A minibinder against the gamma subunit of sarcosine oxidase

The surface that this binder covers, on the gamma subunit of sarcosine oxidase from Rhodobacterales, is a mixture of loops, strand edges and short stretches of helix. Several arginines lend one side a positive charge, while the other offers proline, methionine and phenylalanine side chains. The binder is a 93-residue miniprotein that meets this surface through two helices and the neighbouring loops. Nothing here has been tested at the bench: all structures and all effects on binding are computed.

Target sequence: MSEQISVVAGRSYSGFSTVTECGLAGMVTLRGDLSSPEIAAAVLAATGCAVPGQRRRVVAGDWSASWMSPDELLLTGPYEAAPGVVDRLTVALAGQHALAVDVSDARASFRVAGPKAAQVLMKLAPVDFAALEGDELRRTRLGQIAAALWQSGPEEYSLVCFRSVASYAFGVLENAARPGSELFAG

Starting binder sequence: GSFFDDEEFIEALSEDDEELVSSDEYFDEEDEKEIKAWYKLKRALERKGYDLSVNNKTAYELLFKAFKEISKVILELSDEEIDEAVEEFEKSL

In silico complex, binder last:
Amino acid sequence: MSEQISVVAGRSYSGFSTVTECGLAGMVTLRGDLSSPEIAAAVLAATGCAVPGQRRRVVAGDWSASWMSPDELLLTGPYEAAPGVVDRLTVALAGQHALAVDVSDARASFRVAGPKAAQVLMKLAPVDFAALEGDELRRTRLGQIAAALWQSGPEEYSLVCFRSVASYAFGVLENAARPGSELFAG
Amino acid sequence: GSFFDDEEFIEALSEDDEELVSSDEYFDEEDEKEIKAWYKLKRALERKGYDLSVNNKTAYELLFKAFKEISKVILELSDEEIDEAVEEFEKSL
Repeated sequence: MSEQISVVAGRSYSGFSTVTECGLAGMVTLRGDLSSPEIAAAVLAATGCAVPGQRRRVVAGDWSASWMSPDELLLTGPYEAAPGVVDRLTVALAGQHALAVDVSDARASFRVAGPKAAQVLMKLAPVDFAALEGDELRRTRLGQIAAALWQSGPEEYSLVCFRSVASYAFGVLENAARPGSELFAG
Repeated sequence: GSFFDDEEFIEALSEDDEELVSSDEYFDEEDEKEIKAWYKLKRALERKGYDLSVNNKTAYELLFKAFKEISKVILELSDEEIDEAVEEFEKSL
């Protein structure tokens, strides 16, 4: 029985774009009515983030908040800070229909980077990457699995999925990034 | 649990299942339409003989072109209309 290294070290593949399985990040799911003023106040106090609108994400300092559904917010930040955010949200929302859960060890994150990074993703996800807005978060399919994705830089996209399917996710990204499979090359 | 049962996080994974297999996975209405459009286009390409299980550059270029051009209206088109559109896009590659 060997150590689980992929979570700690991350994997990387250098194809026509670089695919990186990121190390652990702090991730907190907050379930509740996202239109609630009490939830907005608690999230702001715990993370500095406003609650984003439908299909949006916001960034404030080291934290980001991603709208996942009318009753689910994903908060992402430093790994070591996630338990404290859960504690603050739990205290602030005591007595409300809300639940904060530290899911840092239950999610996997990926980055796809390079001048042709979008060409990797357009093989796998039903998203028009040319029309993707800078504050847009997209819940979609990555091949056969659910994922959330966004543009994290001019030539970089980030993805989050369940950790249980991380090996599948890395495999489809790796295959899509193989040299010579660039789209639109003559 | 209660309203937020942990069992709702269990996701089903199947490479052969093109439909959503998770019991409570949420997709925004617009995202769901895009996913459905994607499946309709994949079926149309398979009808033309493309194998989308491999990293086939031509197949993906056609899929992307078709998705960009007709994804917003495809759910209102017949399979025949989709096949015609895909054939025209294929000729332009």

Each design mutates the incumbent, the best binder so far, and is compared with it. Mutations always refer to the binder.

The first design combines Y39F, in helix 3, with E61D, in helix 4. Binder Tyr39 only grazes target Arg141, whereas Glu61 lies against target Leu183 and Phe184 and hydrogen-bonds to the backbone of the latter. The variant's predicted affinity is far lower than the incumbent's, and no reliable bound arrangement emerges. Aspartate may be too short to span that target loop, but the loss of the tyrosine hydroxyl could also be responsible.

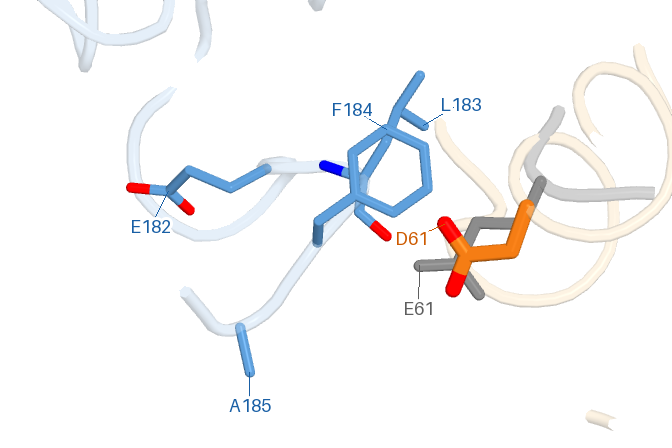
E61D near target Glu182, Leu183, Phe184 and Ala185, with the old side chain in gray, the new one in orange and target residues in blue. In every panel, a dashed line is a polar contact in that particular model; a bond that most other predictions lack is treated as absent in the text.

The next design pairs E11L with F67L. Glu11, in helix 2, has no lasting contact with the target, and Phe67, in helix 4, rests on target Pro126. The computed verdict is a probable impairment. Neither leucine engages the target, and the binder shifts, giving up contacts with target Arg141 and Ala146. Aromatic rings stack well on proline, so the missing ring is the likelier cause.

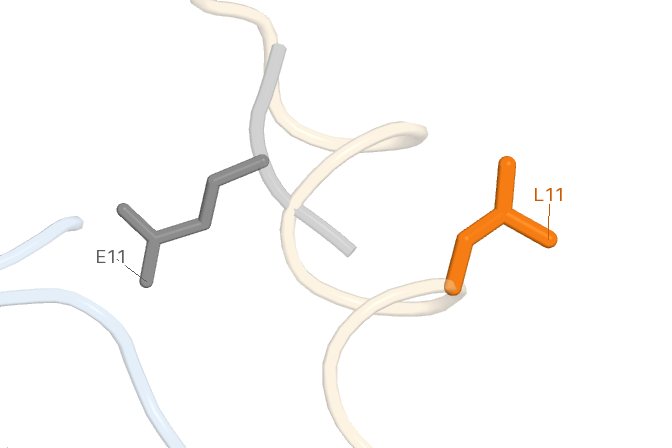
E11L, with the old binder overlaid on the new pose and no target residue near enough to draw.

L13F and D31P are introduced together. Leu13, in helix 2, does not engage the target, while Asp31, in helix 3, forms salt bridges with target Arg55 and Arg138. Our model suggests that the pair severely hinders recognition of the target. It cannot place the binder with confidence. Proline lacks the amide hydrogen used in helical hydrogen bonding and may distort helix 3, although the bulkier residue at 13 could also disturb the fold.

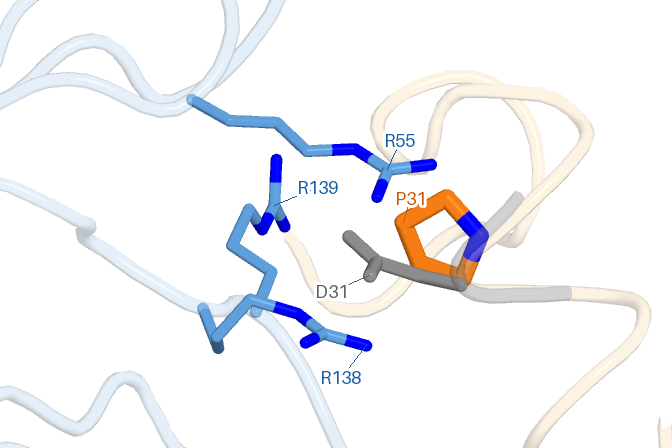
D31P with target Arg55, Arg138 and Arg139.

Another design joins E15Y, at a loop position with no persistent target contact, to E61L, which replaces the glutamate lying along target Leu183 and Phe184. These mutations appear to have little effect on predicted binding, and the incumbent stays. Tyr15 finds no partner, and the pose shifts. Leu61 still touches both target residues but cannot make the backbone hydrogen bond, which suggests that nonpolar contact matters more here than the carboxylate.

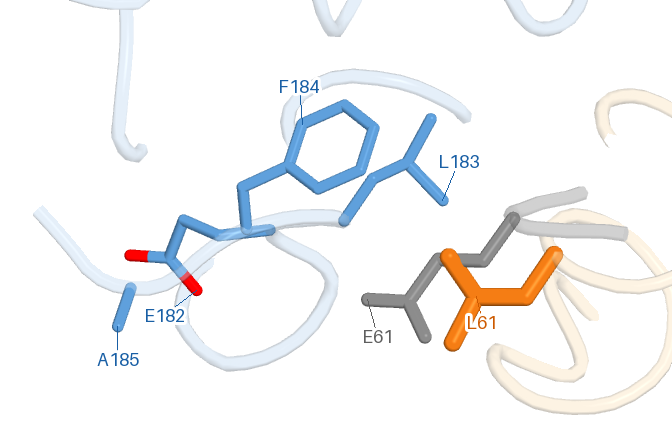
E61L beside target Glu182, Leu183, Phe184 and Ala185.

N55A alters the loop leading into helix 4, where binder Asn55 hydrogen-bonds to target Lys123, Ser181 and the backbone of Asn175. Upon this mutation, the complex is predicted to form less readily. Ala55 retains only a contact with Ser181. Since nothing else is mutated, the loss can be assigned to this position, probably because an amide can both donate and accept hydrogen bonds and a methyl group can do neither.

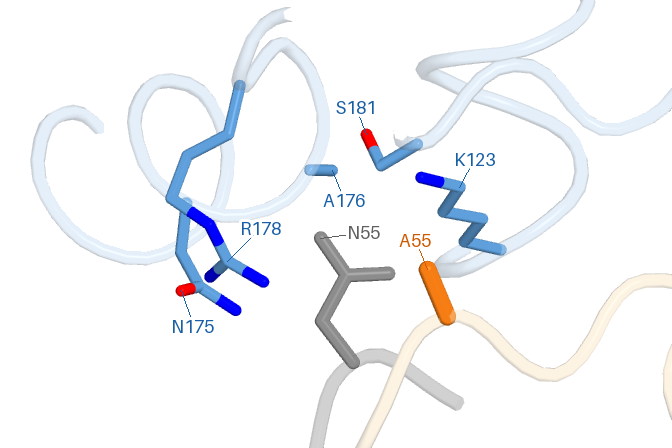
N55A among target Lys123, Asn175, Ala176, Arg178 and Ser181.

E11W, at the noncontacting site in helix 2, is combined with W38V in helix 3, where Trp38 covers target Lys123, Ala125 and Pro126. Once both are made, the modelled interaction is undermined. Trp11 remains unengaged, Val38 reaches only Pro126, and the binder moves. Valine is plausibly too small to cover this stretch, and its branching suits a helix poorly.

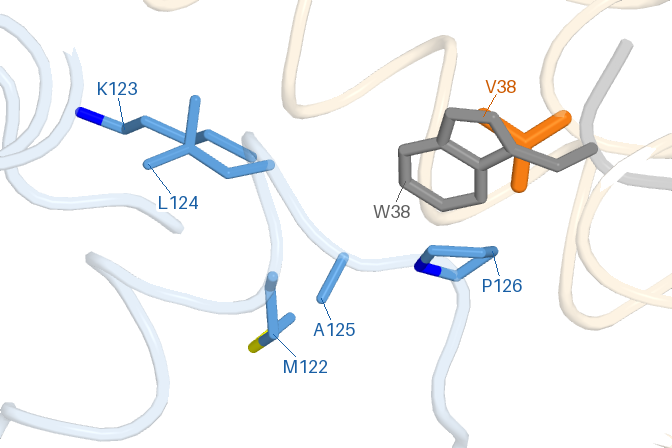
W38V against the target segment from Met122 to Pro126.

The following design carries D5L and W38F. Asp5, in helix 1, makes no steady contact, and Trp38 again starts against target Lys123, Ala125 and Pro126. Seemingly, this variant's computed affinity is far higher than the incumbent's, and both mutations are carried forward. Leu5 stays clear of the target, while Phe38 exchanges Lys123 for Leu124 and keeps the other two contacts. The smaller ring may sit more snugly on this nonpolar patch, though a contribution from Leu5 cannot be excluded. The pose shifts and binder Glu19 loses its backbone hydrogen bond to target Arg141. That bond also vanished in neutral and unfavorable designs, so it seems to decide little.

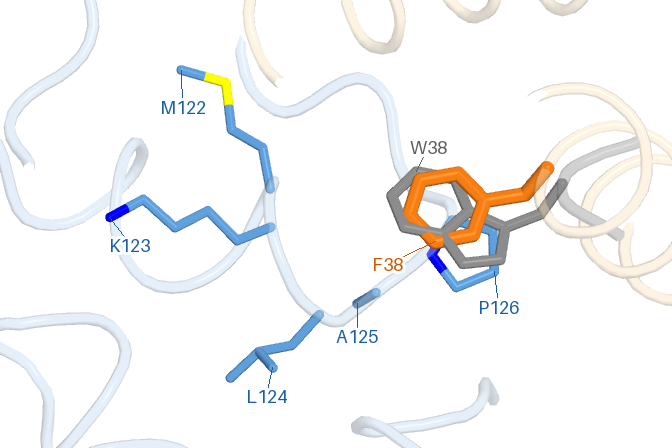
W38F against the target segment from Met122 to Pro126.

E25D and D31A both act on the arginine-rich side. In the incumbent, the loop residue Glu25 forms a salt bridge with target Arg141 and touches Ala146, and Asp31 pairs with target Arg55 and Arg138. The prediction is a probable improvement, and this design becomes the incumbent. Asp25 keeps only the Ala146 contact, and Ala31 merely brushes target Arg139. As the binder resettles, its Phe27 gains target Ala146 and its Asp28 loses a hydrogen bond to target Gln54. The contacts do not readily explain a gain, given that three salt bridges disappear. Exposed ion pairs often contribute little, and alanine may stabilize helix 3, in contrast to proline.

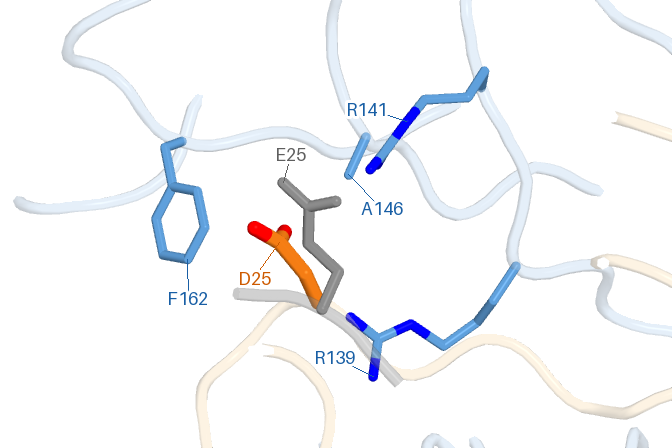
E25D with target Arg139, Arg141, Ala146 and Phe162.

F64Y adds a hydroxyl to a helix 4 ring that lies against target Met122 and Phe184. Our model suggests that it enhances recognition of the target, and it is retained. Tyr64 keeps both contacts, adds target Phe129 and hydrogen-bonds to that residue's backbone. Binder Asn55 also recovers hydrogen bonds to target Lys123 and Asn175 that had lapsed, while binder Val54 leaves Asn175. The hydroxyl probably helps by satisfying a backbone group at the rim of the patch without sacrificing aromatic contact.

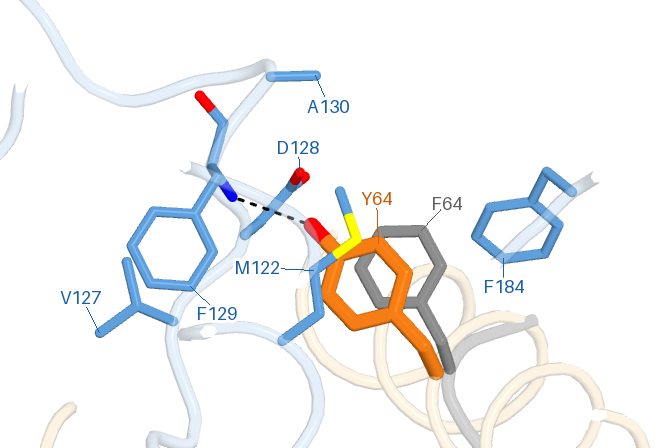
F64Y among target Met122, Val127, Asp128, Phe129, Ala130 and Phe184.

Y26W and F38L change two aromatic residues. Tyr26, in a loop, sits against target Trp67, Ser69 and Pro70, and Phe38 against target Leu124, Ala125 and Pro126. Together they appear to impair predicted binding severely. Trp26 leaves the tyrosine's site and only skims target Thr140, while Leu38, like valine before it, holds Pro126 alone. The binder is displaced: its Phe9 meets target Leu124 and Gly143, but Asn55 loses its hydrogen bonds and Glu61 loses Leu183. An oversized ring at 26, a missing ring at 38, or both could account for this.

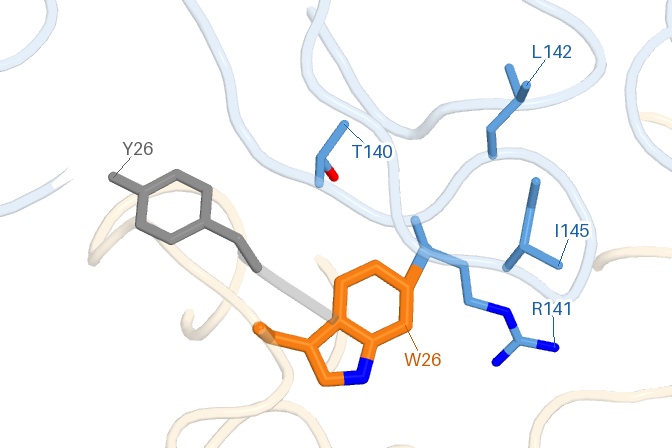
Y26W near target Thr140, Arg141, Leu142 and Ile145, with the old binder overlaid on the new pose.

F3L is paired with D25N. Phe3, in helix 1, has no stable target contact, and Asp25 now lightly touches target Arg139, Ala146 and Phe162. Upon these mutations, the complex is expected to form about as readily, so the incumbent stands. Leu3 is likewise uninvolved, Asn25 just reaches Arg139, and binder Asp24 gains a backbone hydrogen bond to that arginine. A charge at 25 seems unnecessary.

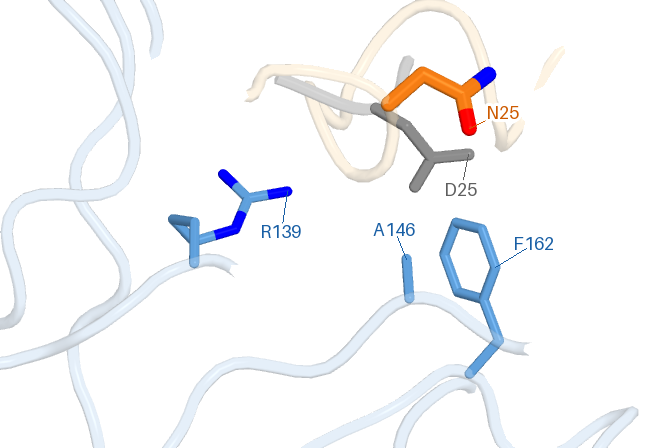
D25N with target Arg139, Ala146 and Phe162.

I10E and D24N replace a helix 2 residue that makes no regular target contact and a loop residue that grazes target Arg31 and Arg139. Once they are made, the predicted interaction is essentially preserved, and neither is adopted. Neither Glu10 nor Asn24 holds a contact, so the aspartate's fleeting approach to the arginines was presumably worth little.

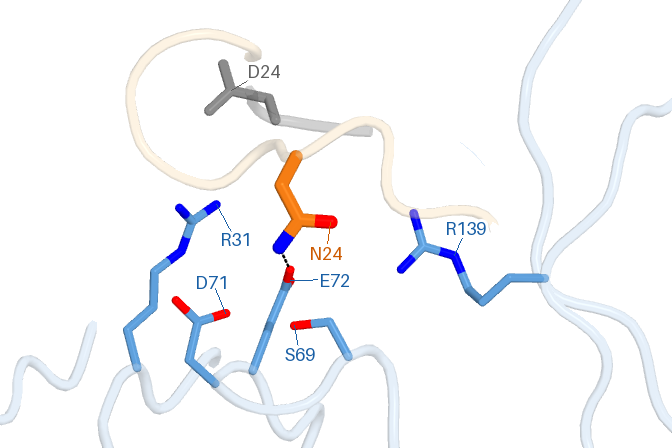
D24N near target Arg31, Ser69, Asp71, Glu72 and Arg139.

E61Q removes the charge from the residue that lies along target Leu183 and Phe184 and bonds to the Phe184 backbone. Seemingly, the modelled affinity is about the same as the incumbent's, which remains in place. Gln61 keeps both side-chain contacts and bonds to the Leu183 backbone instead. Together with the leucine variant, this suggests that adequate reach counts for more than charge at this position.

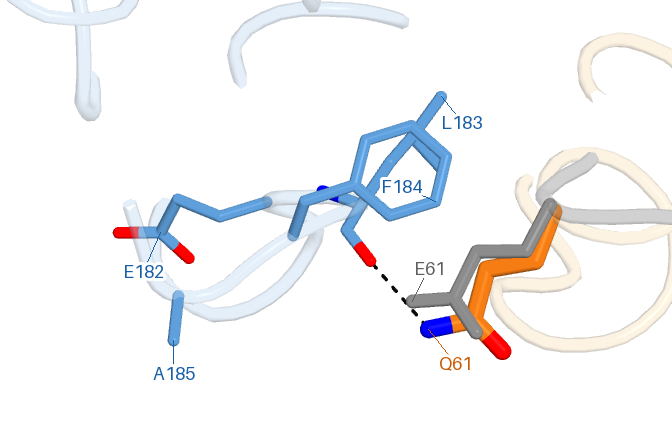
E61Q beside target Glu182, Leu183, Phe184 and Ala185.

F9Y adds a hydroxyl to a loop residue that has no consistent target contact in the incumbent. The predicted result is probably a wash, and the mutation is not kept. Tyr9 makes no steady contact either. The substitution that helped at 64 apparently offers nothing without a partner for the hydroxyl.

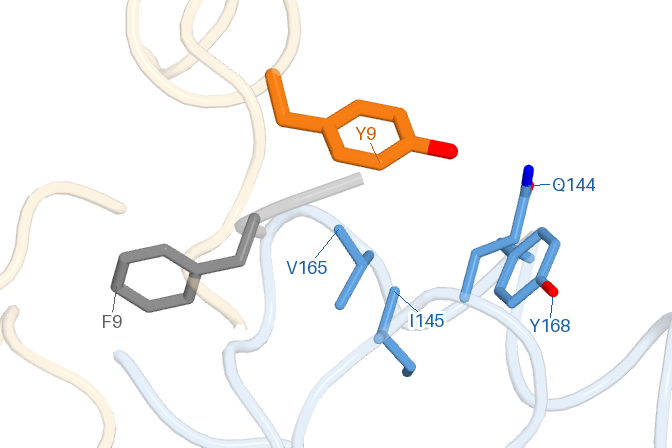
F9Y near target Gln144, Ile145, Val165 and Tyr168, with the old binder overlaid on the new pose.

L13M accompanies E30S. Leu13 does not engage the target, and Glu30, in helix 3, forms a salt bridge with target Arg55. Our model suggests that the pair does not appreciably affect recognition, and the incumbent is unchanged. Met13 remains out of contact, while Ser30 hydrogen-bonds to Arg55, so a neutral polar partner seems sufficient there.

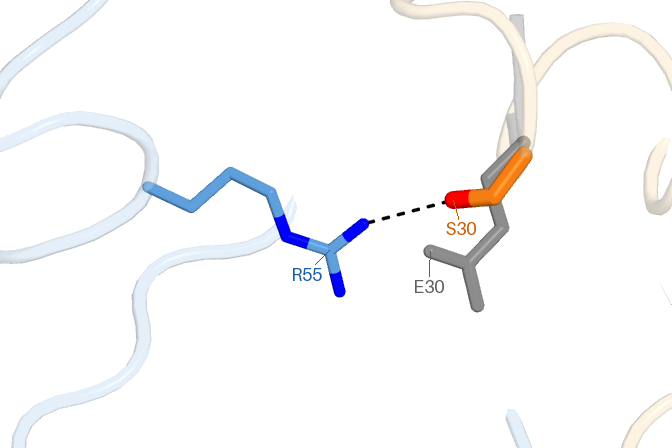
E30S with target Arg55.

The best design overall therefore carries D5L, E25D, D31A, W38F and F64Y. It is predicted to bind far better than the starting binder, and its interface is modelled with confidence.

Final binder sequence: GSFFLDEEFIEALSEDDEELVSSDDYFDEEAEKEIKAFYKLKRALERKGYDLSVNNKTAYELLYKAFKEISKVILELSDEEIDEAVEEFEKSL

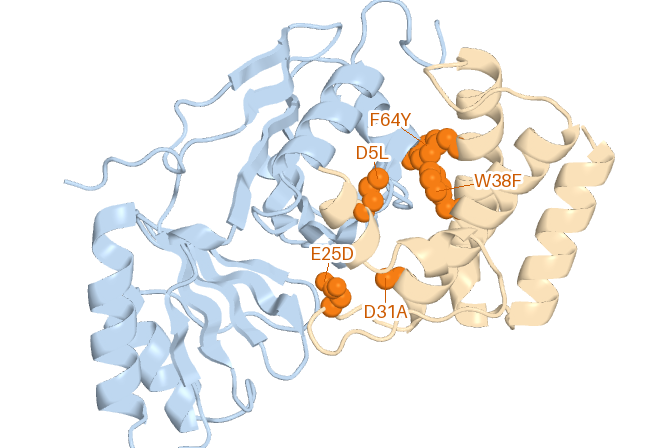
The final complex, with the target in pale blue, the binder in pale orange and the side chains that differ from the start as orange spheres.

The predictions favor a binder that lays aromatic rings on this target's nonpolar patches: phenylalanine at 38 over target Leu124 to Pro126, phenylalanine at 67 against Pro126, and tyrosine at 64 against Met122 and Phe184, with its hydroxyl at the Phe129 backbone. Across the interface, binder Tyr26 covers target Trp67, Ser69 and Pro70, and Phe27 covers Arg139 to Arg141. The models also favor asparagine at 55 for its hydrogen bonds to target Lys123 and Asn175, and accept glutamate, glutamine or leucine at 61. Binder Asp28 and Glu34 still pair with target Arg55 and Arg138, but charges at 24, 25, 30 and 31 look individually dispensable. Alanine at 55 is the clearest choice to avoid. On the less certain evidence of paired mutations, so are valine or leucine at 38, leucine at 67, tryptophan at 26, aspartate at 61 and proline at 31.